The target is a phage tail protein.

Target sequence: MANITFNVALGRVASLAALPAANDALIAVPIETTGIVADSVMRDYDDLAALLAGASNEQTTMGRKTLTGVTVTVDDTNDRVAVDAADITWTAATGNAISAIVICYDPDTTGGTDADLIPLTKHDFAITPDSSDVTATVADFFRATSAA

Starting binder sequence: GQTATLPPVELEVEVEYDEEAAQDPDGYGYRFNIRNLNDGHEERLTFKQIEDIARQHGQPKLLREARRLARRRASEKEMRKILLRIVGVPARPR

In silico complex, binder last:
Amino acid sequence: MANITFNVALGRVASLAALPAANDALIAVPIETTGIVADSVMRDYDDLAALLAGASNEQTTMGRKTLTGVTVTVDDTNDRVAVDAADITWTAATGNAISAIVICYDPDTTGGTDADLIPLTKHDFAITPDSSDVTATVADFFRATSAA
Amino acid sequence: GQTATLPPVELEVEVEYDEEAAQDPDGYGYRFNIRNLNDGHEERLTFKQIEDIARQHGQPKLLREARRLARRRASEKEMRKILLRIVGVPARPR
């Protein structure tokens, strides 16, 4: 397993990450170790509802987190784009072990369904909750560079 | 507590001129490659697909600039910069 973009979000990660304003957001979704599909299967899901209707299971005891402090940095000198966010914390985490975090774009946090959420990236992140806090440190979650 | 790094997704963008692509009805001769550095997975995109992405971003200036450069047979390096901008530029609000 690795860190991937979803095919539906290819070329769109940074632009969607920069969109959130009033009601939209980036959402981190923890995925259980049990049943998680291979990256080659996962990257083809078009929305979060399709992903969760597959064999992969959402870890709902930890639950979803809204990303904060999302920044997109474009460096024309070094031909680089980076997307960063503040660290993510699940307080007193319990429940089943996770193997991944999926970051989605939610166009309307006040309504809608999982079919409206666009999965952007999946990150390997293996943690077995033990009732203590779980922190995912983020020092860029997405980077794109031009070939030399 | 438990603390771990969320590892980044790392992509590399590449552009090459491809005579086969130039013969497509929608071709400008450029072929775009986006490679996941984490696992080596590659997606190859036509210029039309890049235009579609720019359109989805609501970035008509980027779309026009990409077409202008392609019509002038801009270098692969210049076209790589456009691809990087298309994958990295914030979408227009609304």
């Amino acid at each position: 397993m690795a860190n991937i973009t979803f095919n539906v979000a290819l070329g769109r990660v940074a632009s969607l990450a920069a969109l959130p304003a009033a009601n939209d957001a980036l959402i981190a979704v923890p995925i259980e170790t049990t049943g998680i599909v291979a990256d080659s299967v996962m990257r083809d899901y078009d929305d979060l509802a399709a992903l969760l209707a597959g064999a992969s299971n959402e870890q709902t005891t930890m639950g979803r987190k809204t990303l904060t402090g999302v920044t997109v940095t474009v460096d024309d000198t070094n031909d680089r784009v980076a997307v960063d966010a503040a660290d993510i914390t699940w307080t007193a985490a319990t429940g089943n072990a996770i193997s991944a975090i999926v970051i989605c774009y939610d166009p309307d946090t006040t309504g809608g369904t999982d079919a409206d959420l666009i999965p952007l990236t999946k990150h390997d992140f293996a943690i077995t909750p033990d009732s203590s806090d779980v922190t995912a440190t983020v020092a860029d979650f997405f980077r794109a560079t031009s070939a030399a | 507590g438990q603390t771990a790094t969320l590892p980044p997704v790392e992509l590399e963008v590449e552009v090459e001129y491809d005579e086969e692509a130039a013969q497509d009805p929608d071709g400008y001769g450029y072929r775009f490659n986006i490679r996941n550095l984490n696992d080596g997975h590659e997606e190859r995109l036509t210029f039309k697909q890049i235009e579609d992405i720019a359109r989805q971003h609501g970035q008509p200036k980027l779309l026009r600039e990409a077409r202008r450069l392609a019509r002038r047979r801009a270098s692969e390096k210049e076209m790589r910069k456009i691809l990087l901008r298309i994958v990295g530029v914030p979408a227009r609000p609304r």

Every structure here is a prediction, and every binding outcome was inferred from those models rather than measured.

## Step 1: V89N

V89, in the binder's C-terminal loop, only grazed target S15. Under V89N, predicted binding was essentially unaffected, and the starting design remained the parent sequence. The asparagine lay against target V74, apparently trading one marginal contact for another.

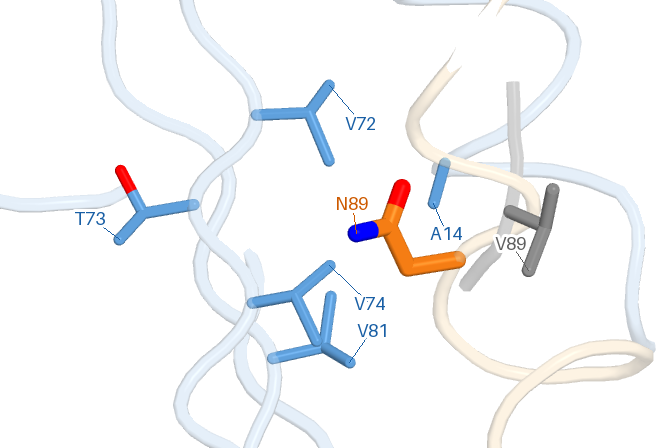
V89N near target V72, V74 and V81, with the old side chain gray, the new one orange and target residues blue. Each close-up shows one of several predicted models, with close polar atoms joined by dashes; the text follows the consensus of the predictions, so the two can differ.

## Step 2: N38M/P90V

Both substitutions fell in binder loops, where N38 brushed target A2 and N3, and P90 rested on target A18. The computed call was unfavorable, and the pair was dropped. M38 stayed peripheral, while V90 left target A18 and scarcely reached V74. Losing proline's rigidity may have loosened the tail, though the methionine could also have contributed.

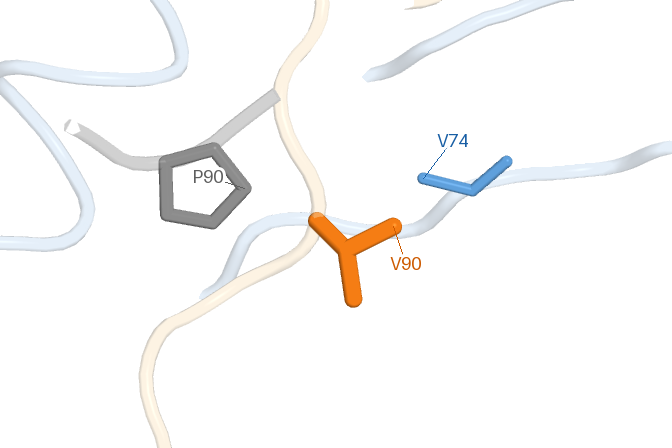
P90V beside target V74, with the old binder laid onto the new pose.

## Step 3: Q2V

Q2, in the binder's first strand, touched target I127 and hydrogen-bonded to D130 and the T128 backbone. Q2V appeared inconsequential for predicted binding and was not kept. Valine lost those contacts but retained the backbone pairing with target D133 and T135, which probably mattered more.

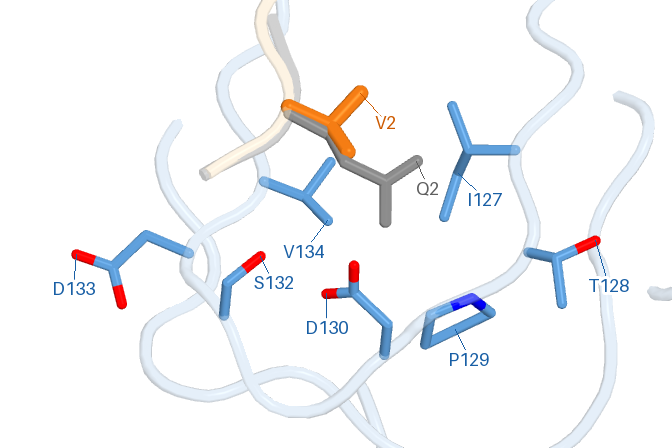
Q2V with target I127, T128, D130 and D133.

## Step 4: L6Y/I53V/L84Y

L6, in the loop after the first strand, sat among target I101, H123, F125 and V138. On the binder's helices, I53 touched target G11, and L84 covered target D79 to V81, A144 and T145. The variant was predicted to leave the binder far less able to bind, and was discarded.

Y6 lost target I101, V53 shifted to target R12, and Y84 kept only target D79 and R80. Hydrogen bonds to target T137 were also lost. The tyrosines may have been too bulky for sites that suited leucine, but neither was tested alone.

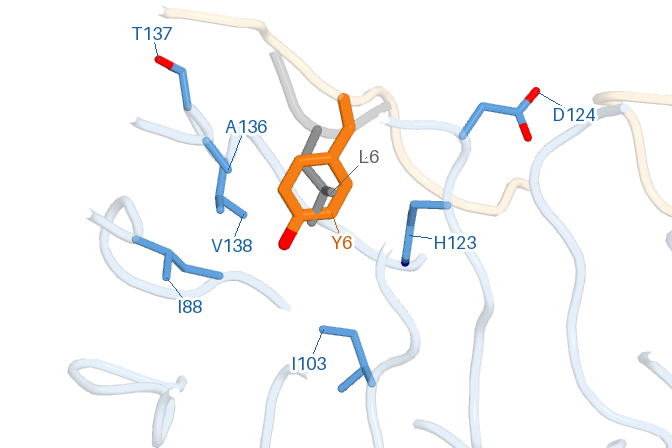
L6Y among target H123, A136, T137 and V138.

## Step 5: A4S/V9I/L11R

These binder strand residues all paired with the target's backbone. A4 also touched target F125, V9 met target N3, I4, T121 and F142, and L11 met target T5, F142 and A144. With the three substitutions, modelled binding was much worse, so the parent sequence stood.

The pairing survived, I9 added target H123, and R11 exchanged target T5 for L10. A charge against target F142 seems the likeliest cost, although the polar serine or larger isoleucine could share the blame.

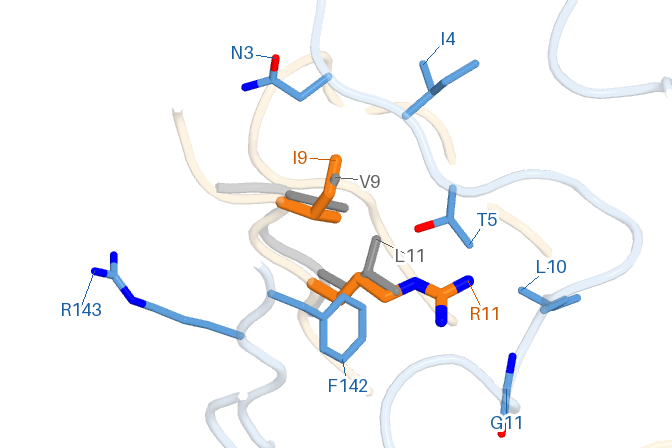
V9I and L11R with target N3, I4, T5, L10 and F142.

## Step 6: E14D

E14, on the binder's second strand, lay against target A147. When E14D was evaluated, the prediction was favorable, and it entered the parent sequence. Aspartate carries the same charge on a shorter side chain and touched the same alanine, so the contacts did not explain the gain.

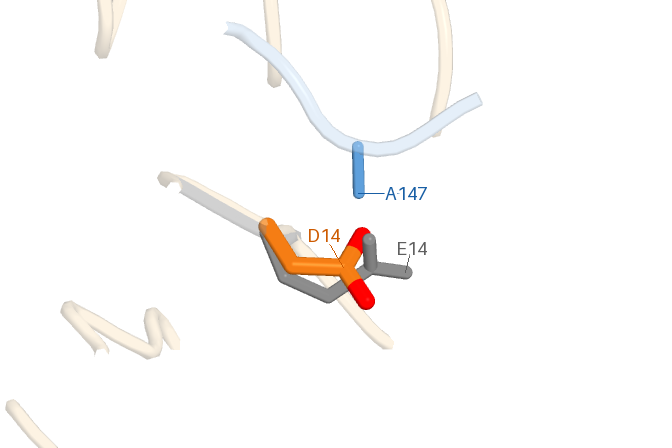
E14D beside target A147.

## Step 7: V9F/L11D

Binder V9 and L11 both leaned on target F142 from the second strand. V9F/L11D appeared highly detrimental to predicted binding and was rejected. F9 lost its backbone pairing with target F141, and D11 hydrogen-bonded to target T5 but left A144. Between them, binder E10 lost its salt bridge to target R43 or, more exactly in this strand, R143. Bulk at one position and charge at the other plausibly disturbed the strand's fit.

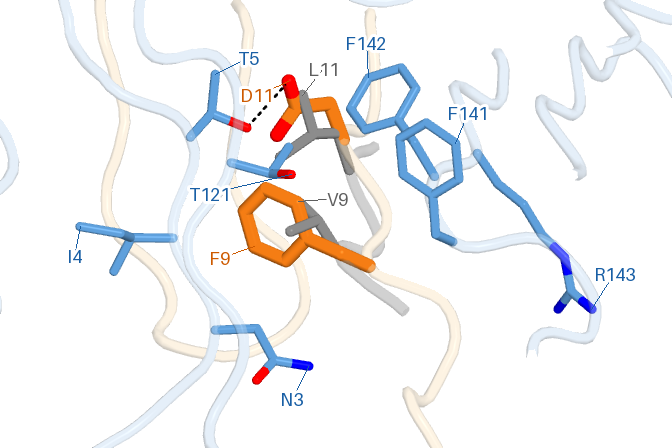
V9F and L11D with target T5, F141, F142 and R143.

## Step 8: Q2K/D14E

Binder Q2 hydrogen-bonded to target T128 and D130, and D14 touched target A147. This variant was expected to bind about as well as the parent sequence, which kept Q2 and D14. K2 held the bond to target T128 and rested against D130, while E14 still touched target A147. Undoing step 6 carried no evident cost in this combination, and the contacts did not show why.

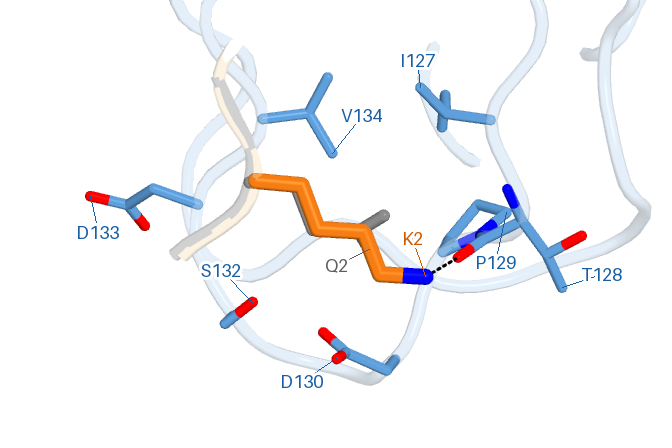
Q2K with target T128, D130 and D133.

## Step 9: Q2H

Binder Q2 lay along target I127, T128 and D130. Under Q2H, computed binding was about the same, and glutamine stayed. Histidine kept a hydrogen bond to target D130, lost the one to T128 and touched V134. The backbone pairing persisted, which likely explains the tolerance.

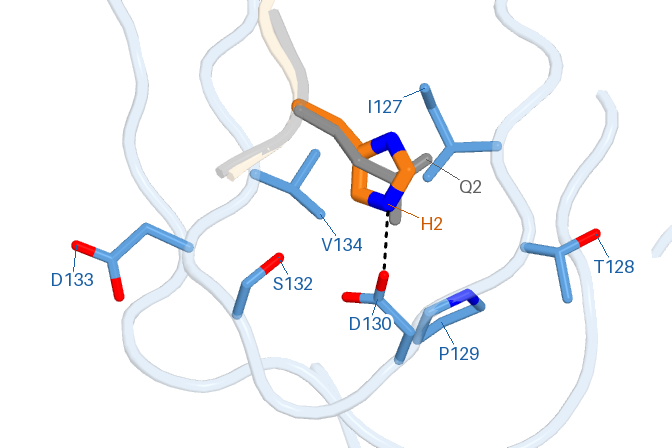
Q2H with target I127, D130 and V134.

## Step 10: A4L/H57N

Binder A4 touched target F125, while H57, on the second helix, hydrogen-bonded to target S15 and the G11 backbone and leaned on R12. The computed verdict was favorable, and both substitutions were carried forward.

N57 kept those hydrogen bonds and added one to target R12, which binder Q56 now touched too. L4 offered target F125 a larger nonpolar side chain. Either a better polar fit or more hydrophobic burial could account for the gain.

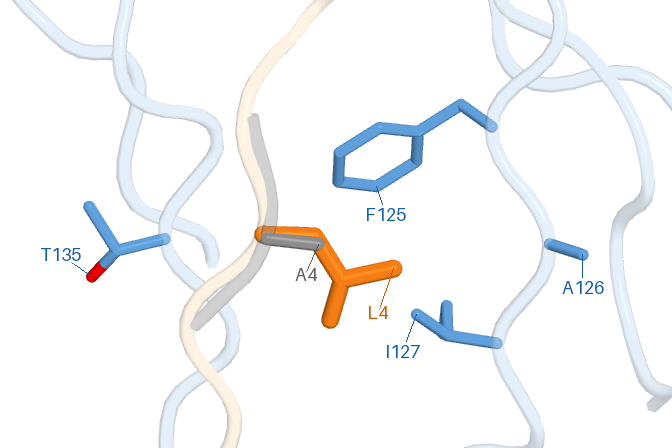
A4L with target F125, I127 and T135.

## Step 11: V87I/P90L/A91Q

Near the binder's C-terminus, V87 touched target G11, P90 met target A18 and V72, and A91 skimmed target S15, A18 and L19. The set appeared to make little difference to modelled binding and was not adopted. I87 stayed on target G11, L90 moved to target V74, and Q91 found no lasting partner. Proline at 90 therefore seemed dispensable, making lost rigidity an incomplete explanation for step 2.

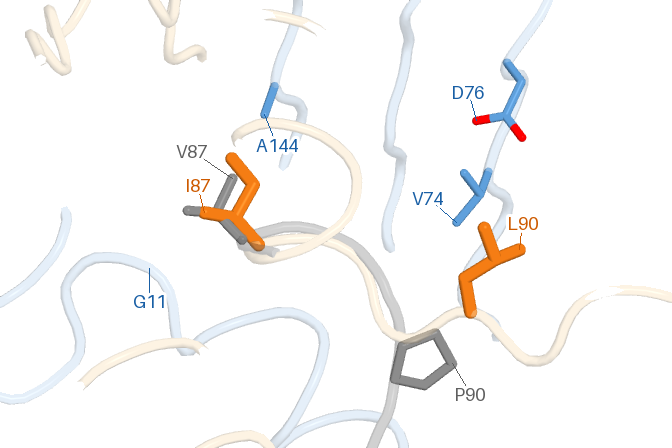
P90L and V87I with target G11, V74, D76 and A144, the old binder laid onto the new pose.

## Step 12: L6H/L11Y/R80Y

Binder L6 occupied its largely hydrophobic pocket, L11 touched target F142, and R80, on the fourth helix, hydrogen-bonded to the backbone of target A147 and A148. The variant was predicted to be less able to bind and was set aside.

H6 hydrogen-bonded to target H123 but lost I101, F125 and the pairing with T137. Y11 left target F142 for T5 and L10, and Y80 retained only the bond to target A147. New polar contacts apparently could not replace the lost nonpolar ones.

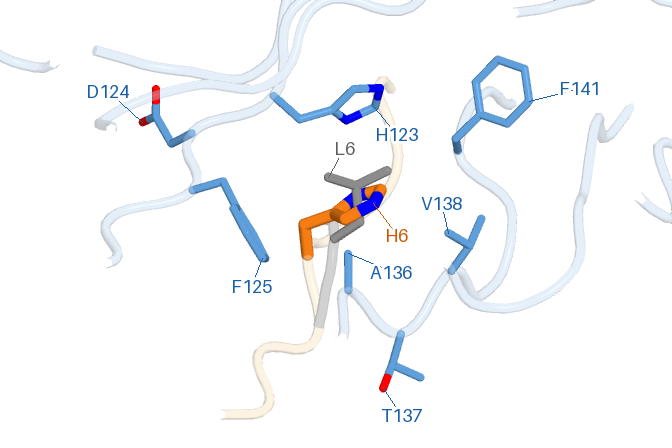
L6H among target H123, F125, T137 and V138.

## Step 13: Q2V

In the updated parent sequence, Q2 still hydrogen-bonded to target T128 and D130. Under Q2V, predicted binding was again unaffected, and Q2 was retained. Valine kept only the pairing with target D133 and T135, further evidence that this position worked through its backbone.

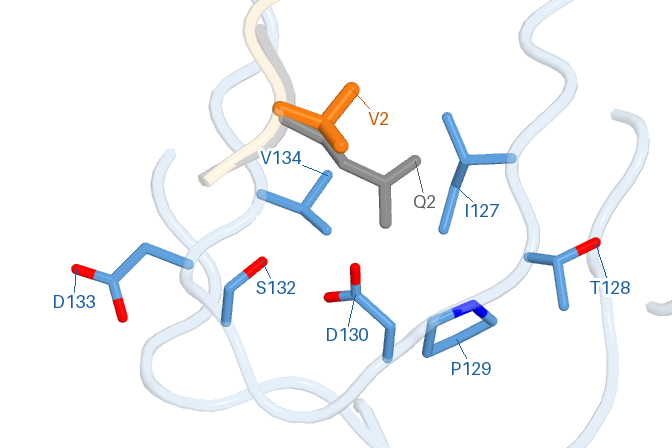
Q2V beside target T128, D130 and D133.

## Step 14: Q2K/L6N/N36W

Binder Q2 bonded to target T128 and D130, L6 filled its pocket, and N36, on the third strand, hydrogen-bonded to the backbone of target N3. The predicted effect was strongly unfavorable, and none of the three was kept.

K2 formed a salt bridge with target D130, and W36 moved to target T5 and L10. N6 bonded to target H123 but gave up I101, F125 and V138. Since lysine had been tolerated in step 8, suspicion falls on the polar residue in the pocket, the bulky tryptophan, or both.

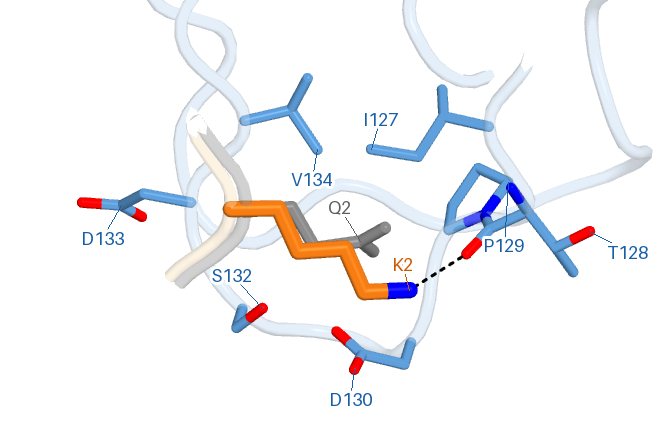
Q2K beside target I127, T128 and D130.

## Step 15: P8A/I34F/V89E

P8, just before the binder's second strand, touched target F141 and R143. I34, on the third strand, met target L10, and V89 grazed target S15. The combination appeared beneficial to predicted binding and became the parent sequence.

A8 lost target R143, F34 stayed on target L10, and E89 remained peripheral. Binder E43 gained target N7, while V87 lost target G11. The aromatic ring may have covered target L10 better, but the contacts singled out no cause.

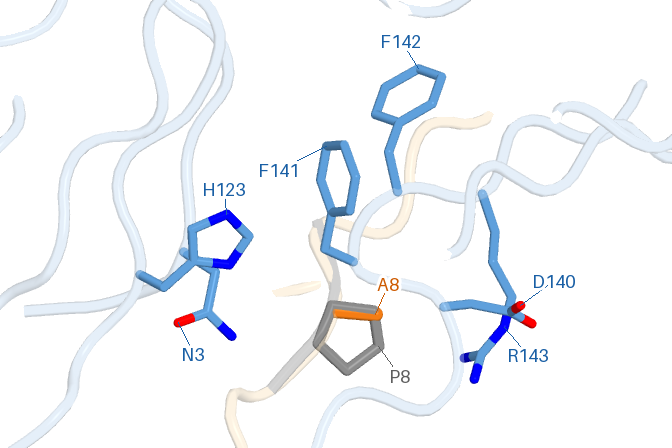
P8A with target N3, F141 and R143.

## Step 16: A8P/L11I/N33R

Binder A8 touched target F141 and L11 touched target F142, while N33, on the third strand, had no consistent partner. The variant was expected to be just as able to bind, and the parent sequence was unchanged. P8 regained target R143, and R33 stayed out of the interface. I11 preserved the contact with target F142, suggesting that another aliphatic residue of similar size could serve there.

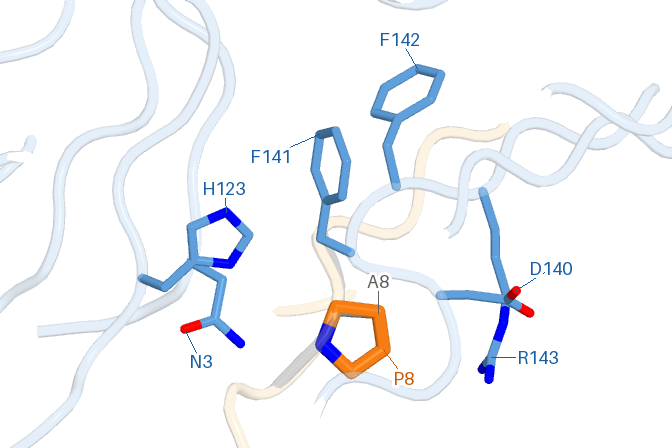
A8P with target N3, F141 and R143.

## Step 17: P7L/A8P/Q23K

In the binder's loop, P7 rested on target N3 and D124, and A8 on target F141; Q23, on the first helix, made no regular contact. Under these substitutions, modelled binding was about the same, and they were not carried forward. L7 lost the proline's packing, but its backbone bonded to target N3 and H123, and P8 spread over target D140, F141 and R143. Binder L6 exchanged target F125 and V138 for A136 and F141, so the loop seemed to resettle at little cost.

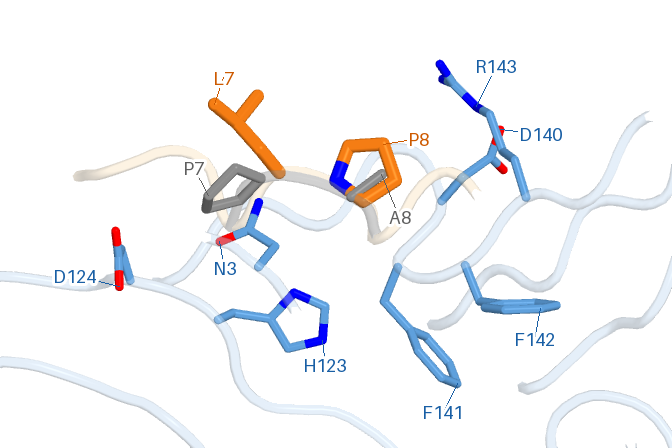
A8P and P7L with target N3, H123, D124, D140 and F141.

## The final design and what the target favors

The best design came from step 15 and carried A4L/P8A/E14D/I34F/H57N/V89E. It was predicted to bind far better than the start, with a confidently modelled interface.

Final binder sequence: GQTLTLPAVELEVDVEYDEEAAQDPDGYGYRFNFRNLNDGHEERLTFKQIEDIARQNGQPKLLREARRLARRRASEKEMRKILLRIVGEPARPR

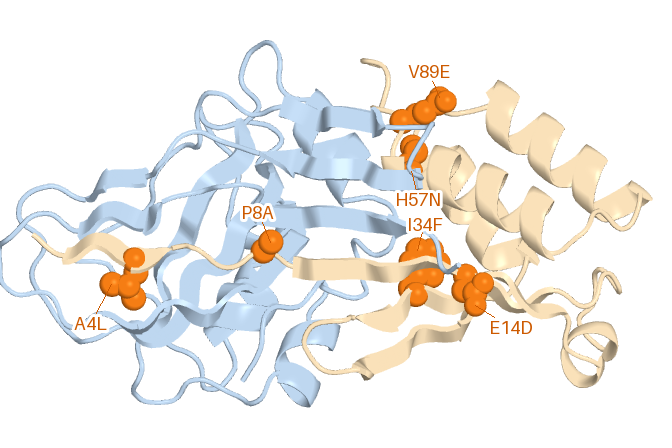
The final complex, with the target pale blue, the binder pale orange and side chains that differ from the start shown as orange spheres.

The predictions favor a binder whose residues 2 to 13 pair, backbone to backbone, along target D133 to A147. Along that stretch they favor moderately sized aliphatic side chains: leucine at 6 among target I101, H123, F125 and V138, valine at 9, and leucine or isoleucine at 11 against target F142. Every variant that put an aromatic, polar or charged residue at these positions fared worse, so such choices are best avoided, although each came with other substitutions. Leucine at 84 and asparagine at 36 are worth keeping on similarly shared evidence.

Around this core, the models favor aspartate at binder position 14, the only gain isolated to one substitution. In combination, they also favor L4 against target F125 with N57 bonding to target G11, R12 and S15, and the set that placed F34 over target L10. Binder E10, D39 and K81 supplied salt bridges to target R143, R43 and D79, respectively, but were never varied. Positions 2, 7, 8 and 89 appeared permissive, leaving room for change as long as the strand pairing and its nonpolar anchors are preserved.